# Side-chain preferences of a nanobody against an archaeal acylphosphatase-like protein

A protein surface that mixes charged and nonpolar side chains poses a double problem: a binder must shield hydrocarbon from water without stranding the charges beside it. The target here, an acylphosphatase-like domain-containing protein from Archaea, presented such a surface to a nanobody (VHH). Every structure and binding outcome below was computed, and none was measured.

Target sequence: MRKAVKIQITGPIQPLFFKRFIKDKADKLNIRGFIREIPTATTDKKIEIFIEGDEPDVNAMAEICKIGPSQSNMRKIEEKTETFQNFRDFKILNN

Starting nanobody: DVQLVESGGGLVQPGGSLRLSCAASGFTSSIFLEGWFRQAPGKEREFIGAIIPSKGFAFYAVSVKGRFTISRDNSKNTLYLQMNSLRPEDTAVYYCAALLRPFTGGINKLDYWGQGTLVTVSS

Residues are numbered sequentially along each chain, without an antibody numbering scheme. Each mutant was made from, and compared with, the best design at that point, called the parent.

## The binding loops

The L33->W (CDR1) and F57->W (CDR2) mutant was predicted to lose affinity. Both mutations added bulk, but neither the starting design nor the mutant could be placed reliably on the target, so contacts offered no explanation.

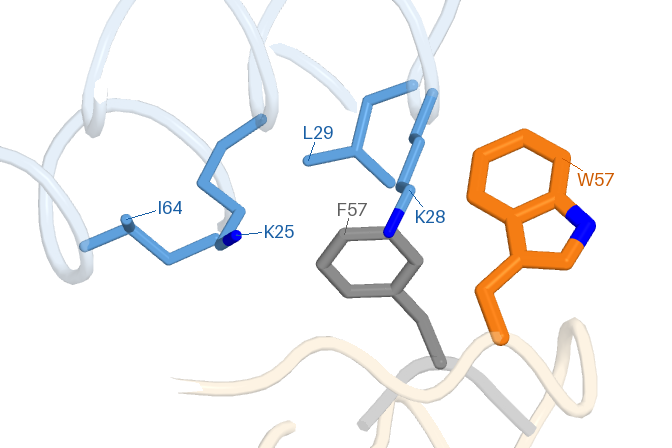
F57->W near target K25, K28, L29 and I64, with the old side chain gray, the new one orange and target residues blue. The close-ups each come from a single predicted structure, whose polar contacts are dashed; the discussion ignores those that don't recur across predictions.

With K55->A in CDR2 and F103->Y in CDR3, the modelled interface was likely worse than the parent's. A charge was removed and a hydroxyl added, and the binding geometry remained uncertain.

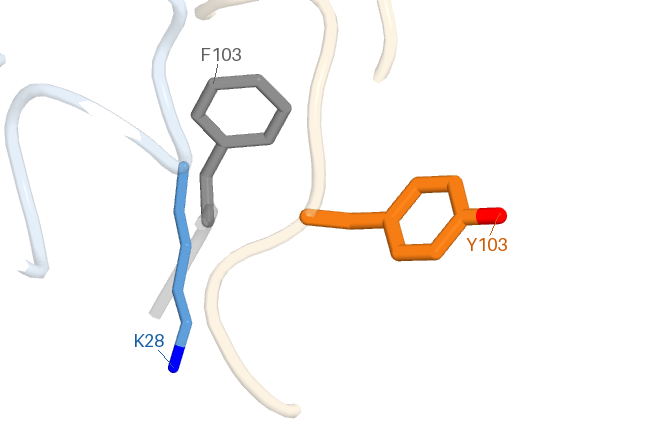
F103->Y near target K28, with the old binder laid onto the new pose.

When F57->V was tried with N108->G in CDR3, predicted binding dropped. A smaller side chain or a more flexible loop could have been responsible, though no dependable pose supported either idea.

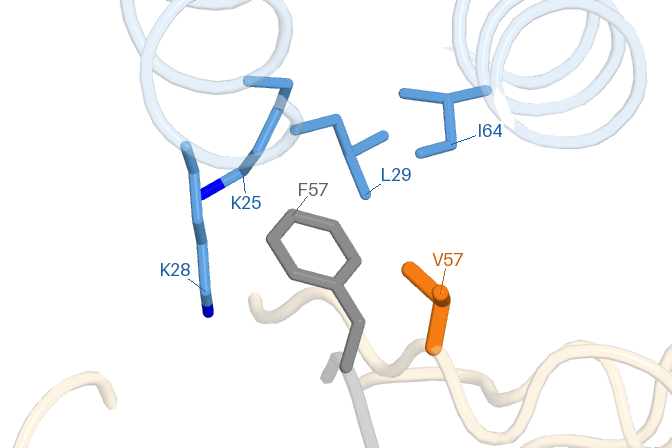
F57->V with target K25, K28, L29 and I64.

The K55->R and N108->I mutant was predicted to keep roughly the parent's affinity. It preserved a positive charge and exchanged an amide for hydrocarbon, but it settled on no clear pose and was not kept.

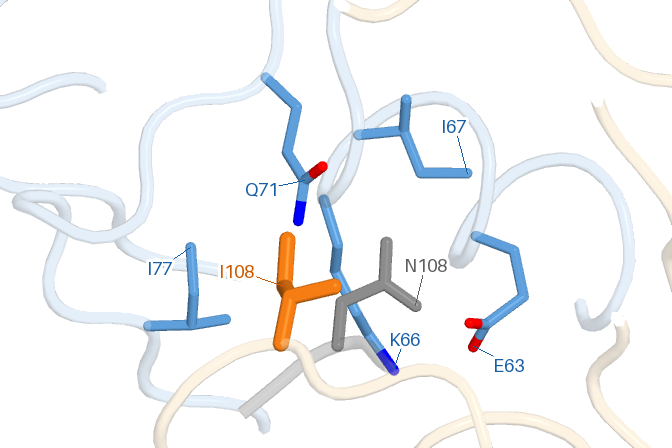
N108->I with target E63, K66, I67, Q71 and I77.

For L99->K in CDR3, the computed interface was likely on a par with the parent's. The added charge left the placement unresolved, and the starting design remained the parent.

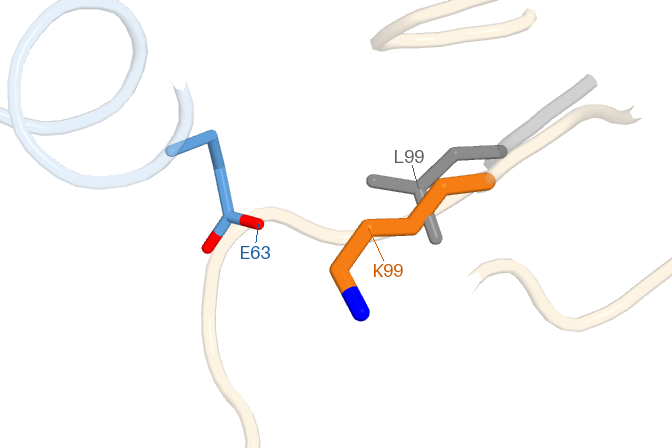
L99->K beside target E63.

Combining F57->I with P102->N in CDR3 lowered binding in the model. An aromatic ring and proline's backbone restraint were lost together, again with no trustworthy contacts to interpret.

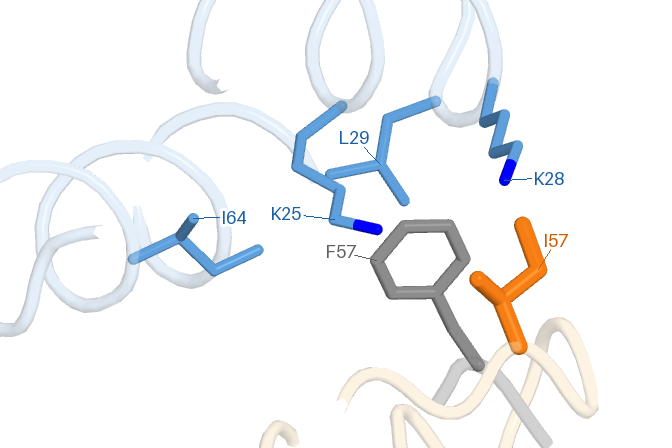
F57->I with target K25, K28, L29 and I64.

## CDR2 and the helical face

The I52->F mutant, altered in CDR2, was predicted to gain affinity and became the parent. The nanobody now adopted a well-defined pose, with F52 resting against the target's helical residues A60, E63 and I64. The flat ring probably covered the small alanine and the neighbouring side-chain carbons better than branched isoleucine could.

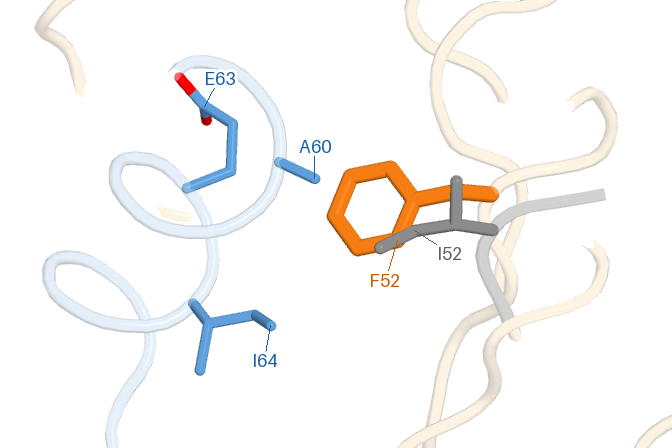
I52->F with target A60, E63 and I64.

The interface predicted for F59->L (CDR2) with L99->D was likely poorer than that of this new parent. F59 had lain against target I64 and I67, while L99 had grazed target E63. The mutant had no reliable pose, perhaps because leucine covered the isoleucines less well or because aspartate repelled the glutamate.

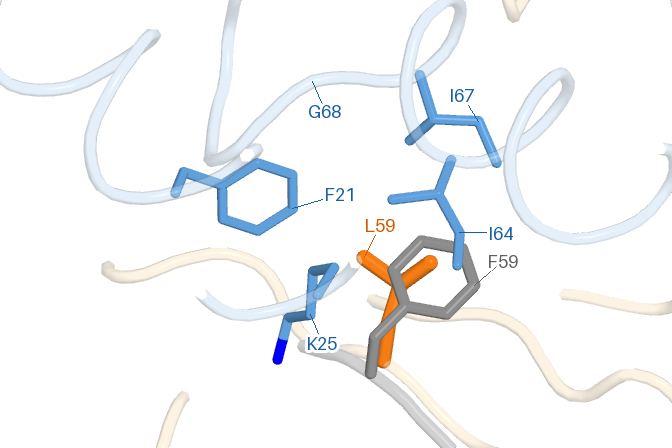
F59->L with target F21, K25, I64, I67 and G68.

On introducing L99->V and T104->M in CDR3, modelled binding fell sharply. The pose became uncertain, although L99 and T104 had only brushed target E63 and E79, respectively. Such marginal contacts did not account for so large a loss.

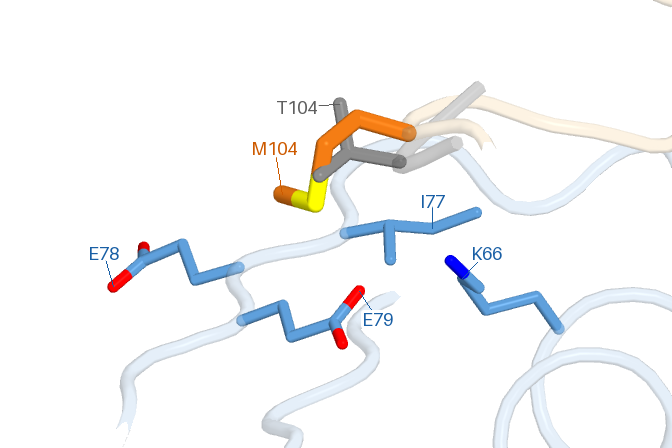
T104->M with target K66, I77, E78 and E79.

The F52->W and K55->R mutant lost much of its predicted affinity. In the parent, F52 had sat on the helix and K55 had formed a salt bridge with target D57, whereas the mutant could not be placed with confidence. Both replacements kept the chemical class but were larger, suggesting limited room at one or both positions.

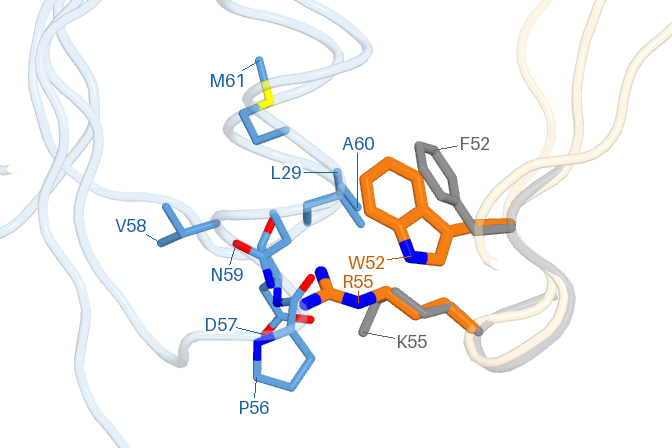
F52->W and K55->R laid onto the parent's pose, with target L29, P56, D57, V58, N59, A60 and M61.

## The helices and the neighbouring strand

With F32->M in CDR1 and G106->S in CDR3, the computed interface was likely far worse than the parent's. F32 had leaned on target N59 and E63, G106 had just reached I77 in the target's strand, and no clear pose survived their replacement. Flexible methionine may have substituted poorly for a ring, or the loop may have needed glycine's conformational freedom.

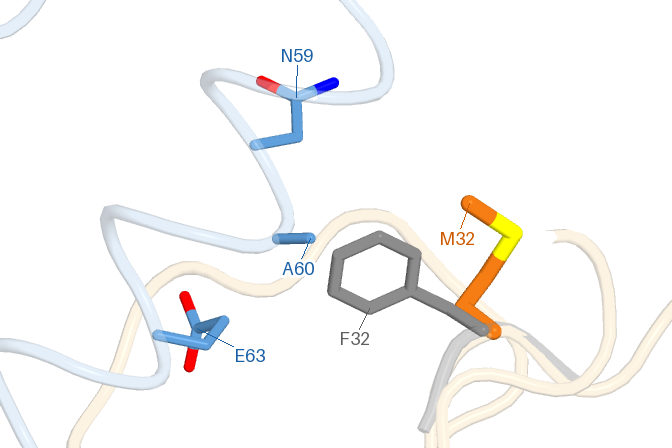
F32->M laid onto the parent's pose, with target N59, A60 and E63.

When F57->L was paired with I107->Q in CDR3, predicted binding dropped steeply. F57 had covered target K28, L29 and I64, and I107 had met target I67. Both mutations reduced the available nonpolar surface, which might explain why the pose became ill-defined.

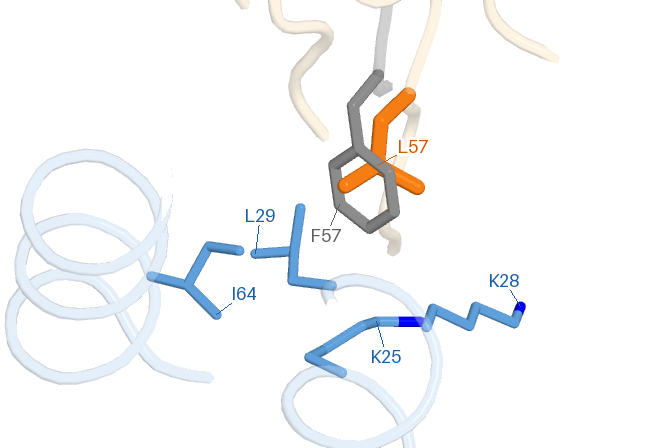
F57->L with target K25, K28, L29 and I64.

The single mutant F52->W was predicted to suffer a large loss of affinity. The fit against target A60, E63 and I64 gave way to an uncertain placement, so tryptophan was damaging even without K55->R. Since phenylalanine outperformed both isoleucine and tryptophan, this position appeared to need a ring of limited size.

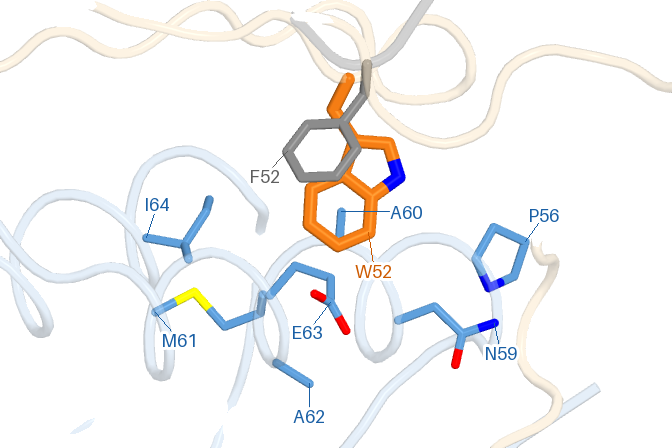
F52->W laid onto the parent's pose, with target P56, N59, A60, M61, A62, E63 and I64.

## The flanks around target D57 and Q71

For K55->Y with L110->W in CDR3, the modelled interface was likely better than the parent's, and both mutations were carried forward. Y55 replaced the salt bridge to target D57 with a hydrogen bond and lay against target L29, P56, D57 and A60. W110 hydrogen-bonded to Q71 in a target loop, whereas L110 had lacked a steady partner. The pose also shifted: framework F47 reached target S70 and Q71, F103 met target I67, and binder F32 and P102 left target N59. The gain could not be assigned to either mutation alone.

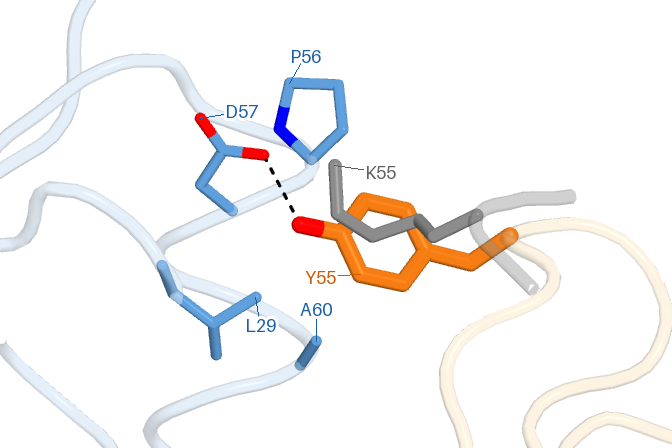
K55->Y with target L29, P56, D57 and A60.

F103->S and N108->V were tried together; predicted binding rose greatly, and the mutant became the parent. S103 gave up the ring's contact with target I67, but kept the backbone hydrogen bonds to target E63 and K66 and added a side-chain bond to that glutamate. V108 traded asparagine's hydrogen bonds with target K66 and Q71 for packing against target K66 and I67. Elsewhere, F32 regained target N59 and L99 settled against target E63, while F47 left target S70 and Q71. A hydroxyl beside the carboxylate and hydrocarbon beside the isoleucine plausibly matched the surface better, though their contributions were not separated.

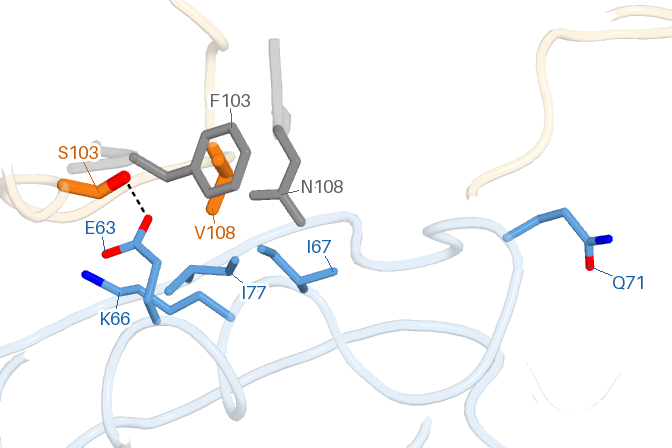
N108->V and F103->S with target E63, K66, I67, Q71 and I77.

The Y55->L and F57->L mutant held about the same predicted affinity and was not retained. L55 lost tyrosine's hydrogen bonds to target D57 and only skimmed the surface, while L57 kept target L29 but lost K28 and I64. These thinner contacts did not explain the even result. It did hint that I107->Q had contributed to the earlier loss with F57->L, although the parents differed.

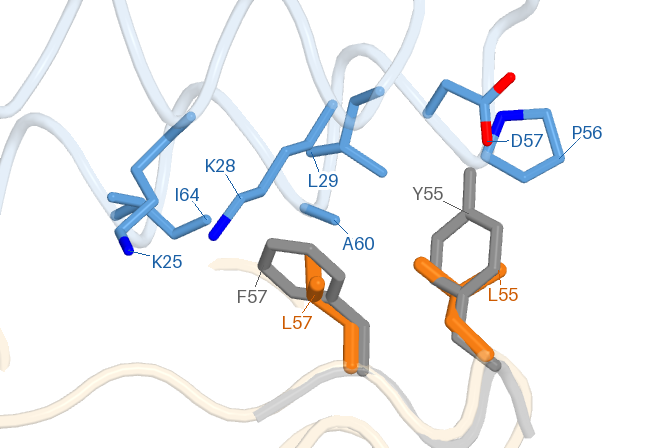
Y55->L and F57->L with target K25, K28, L29, P56, D57, A60 and I64.

The interface computed for Y55->K with I107->F likely surpassed the parent's, and both mutations were kept. K55 restored the salt bridge to target D57 and touched target A60. I107 had by now lain against target M74 and I77, and F107 extended that contact to R75 in the strand. Binder F57 also gained target K25, and V108 gained target E63. Broader coverage of the strand, the recovered charge pair, or both could have helped.

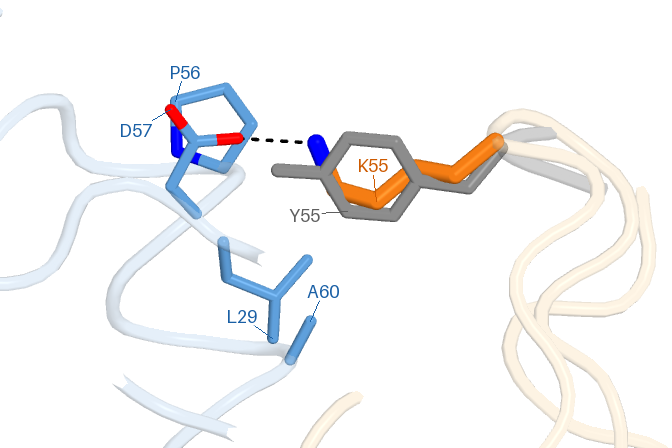
Y55->K with target L29, P56, D57 and A60.

With F32->I and F57->T introduced, binding fell markedly in the model. I32 touched target A60 in place of N59 and E63. T57 scarcely reached target K28, where phenylalanine had spanned K25, K28, L29 and I64. Binder F52 slipped from target E63 towards L29, and K55 lost target A60. Removing both rings probably left the helices poorly covered.

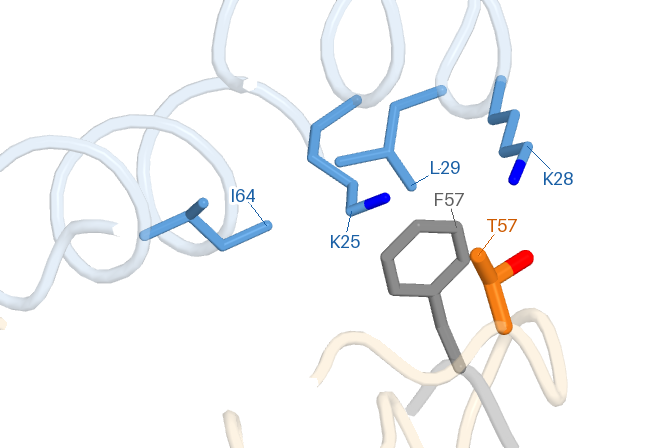
F57->T with target K25, K28, L29 and I64.

## The whole interface

The best design was the mutant that introduced Y55->K and I107->F. It differed from the start by I52->F, F103->S, I107->F, N108->V and L110->W, and was predicted to bind far better, through a confidently modelled interface.

Final sequence: DVQLVESGGGLVQPGGSLRLSCAASGFTSSIFLEGWFRQAPGKEREFIGAIFPSKGFAFYAVSVKGRFTISRDNSKNTLYLQMNSLRPEDTAVYYCAALLRPSTGGFVKWDYWGQGTLVTVSS

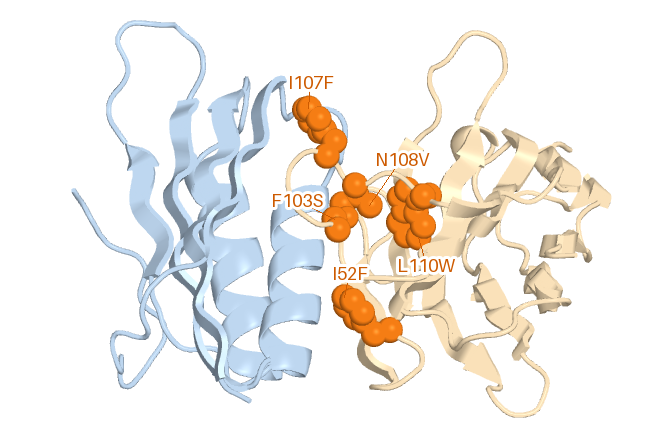
The final complex, with the target pale blue, the binder pale orange and side chains that differ from the start as orange spheres.

The predictions favored phenylalanine rings spread across the target's helices. The clearest case was binder F52 over target A60, E63 and I64, the only gain traced to a single mutation. Beside it, F32 covered target N59 and E63, while F57 and F59 shared a patch formed by target K25, K28, L29, I64 and I67.

On the less direct evidence of paired mutations, they also favored a small hydrogen-bond donor at binder position 103 for target E63, a compact nonpolar residue at 108 against target K66 and I67, and a ring at 107 along the strand. Position 55 could engage target D57 through either lysine or tyrosine. W110 had no steady contact in the final model, so its value remained uncertain.

The predictions argued most directly against tryptophan at binder position 52. They also suggested caution in removing the rings at 32, 57 and 59 or placing a polar residue at 107, although those changes were tested only in pairs and leucine at 57 was tolerated once.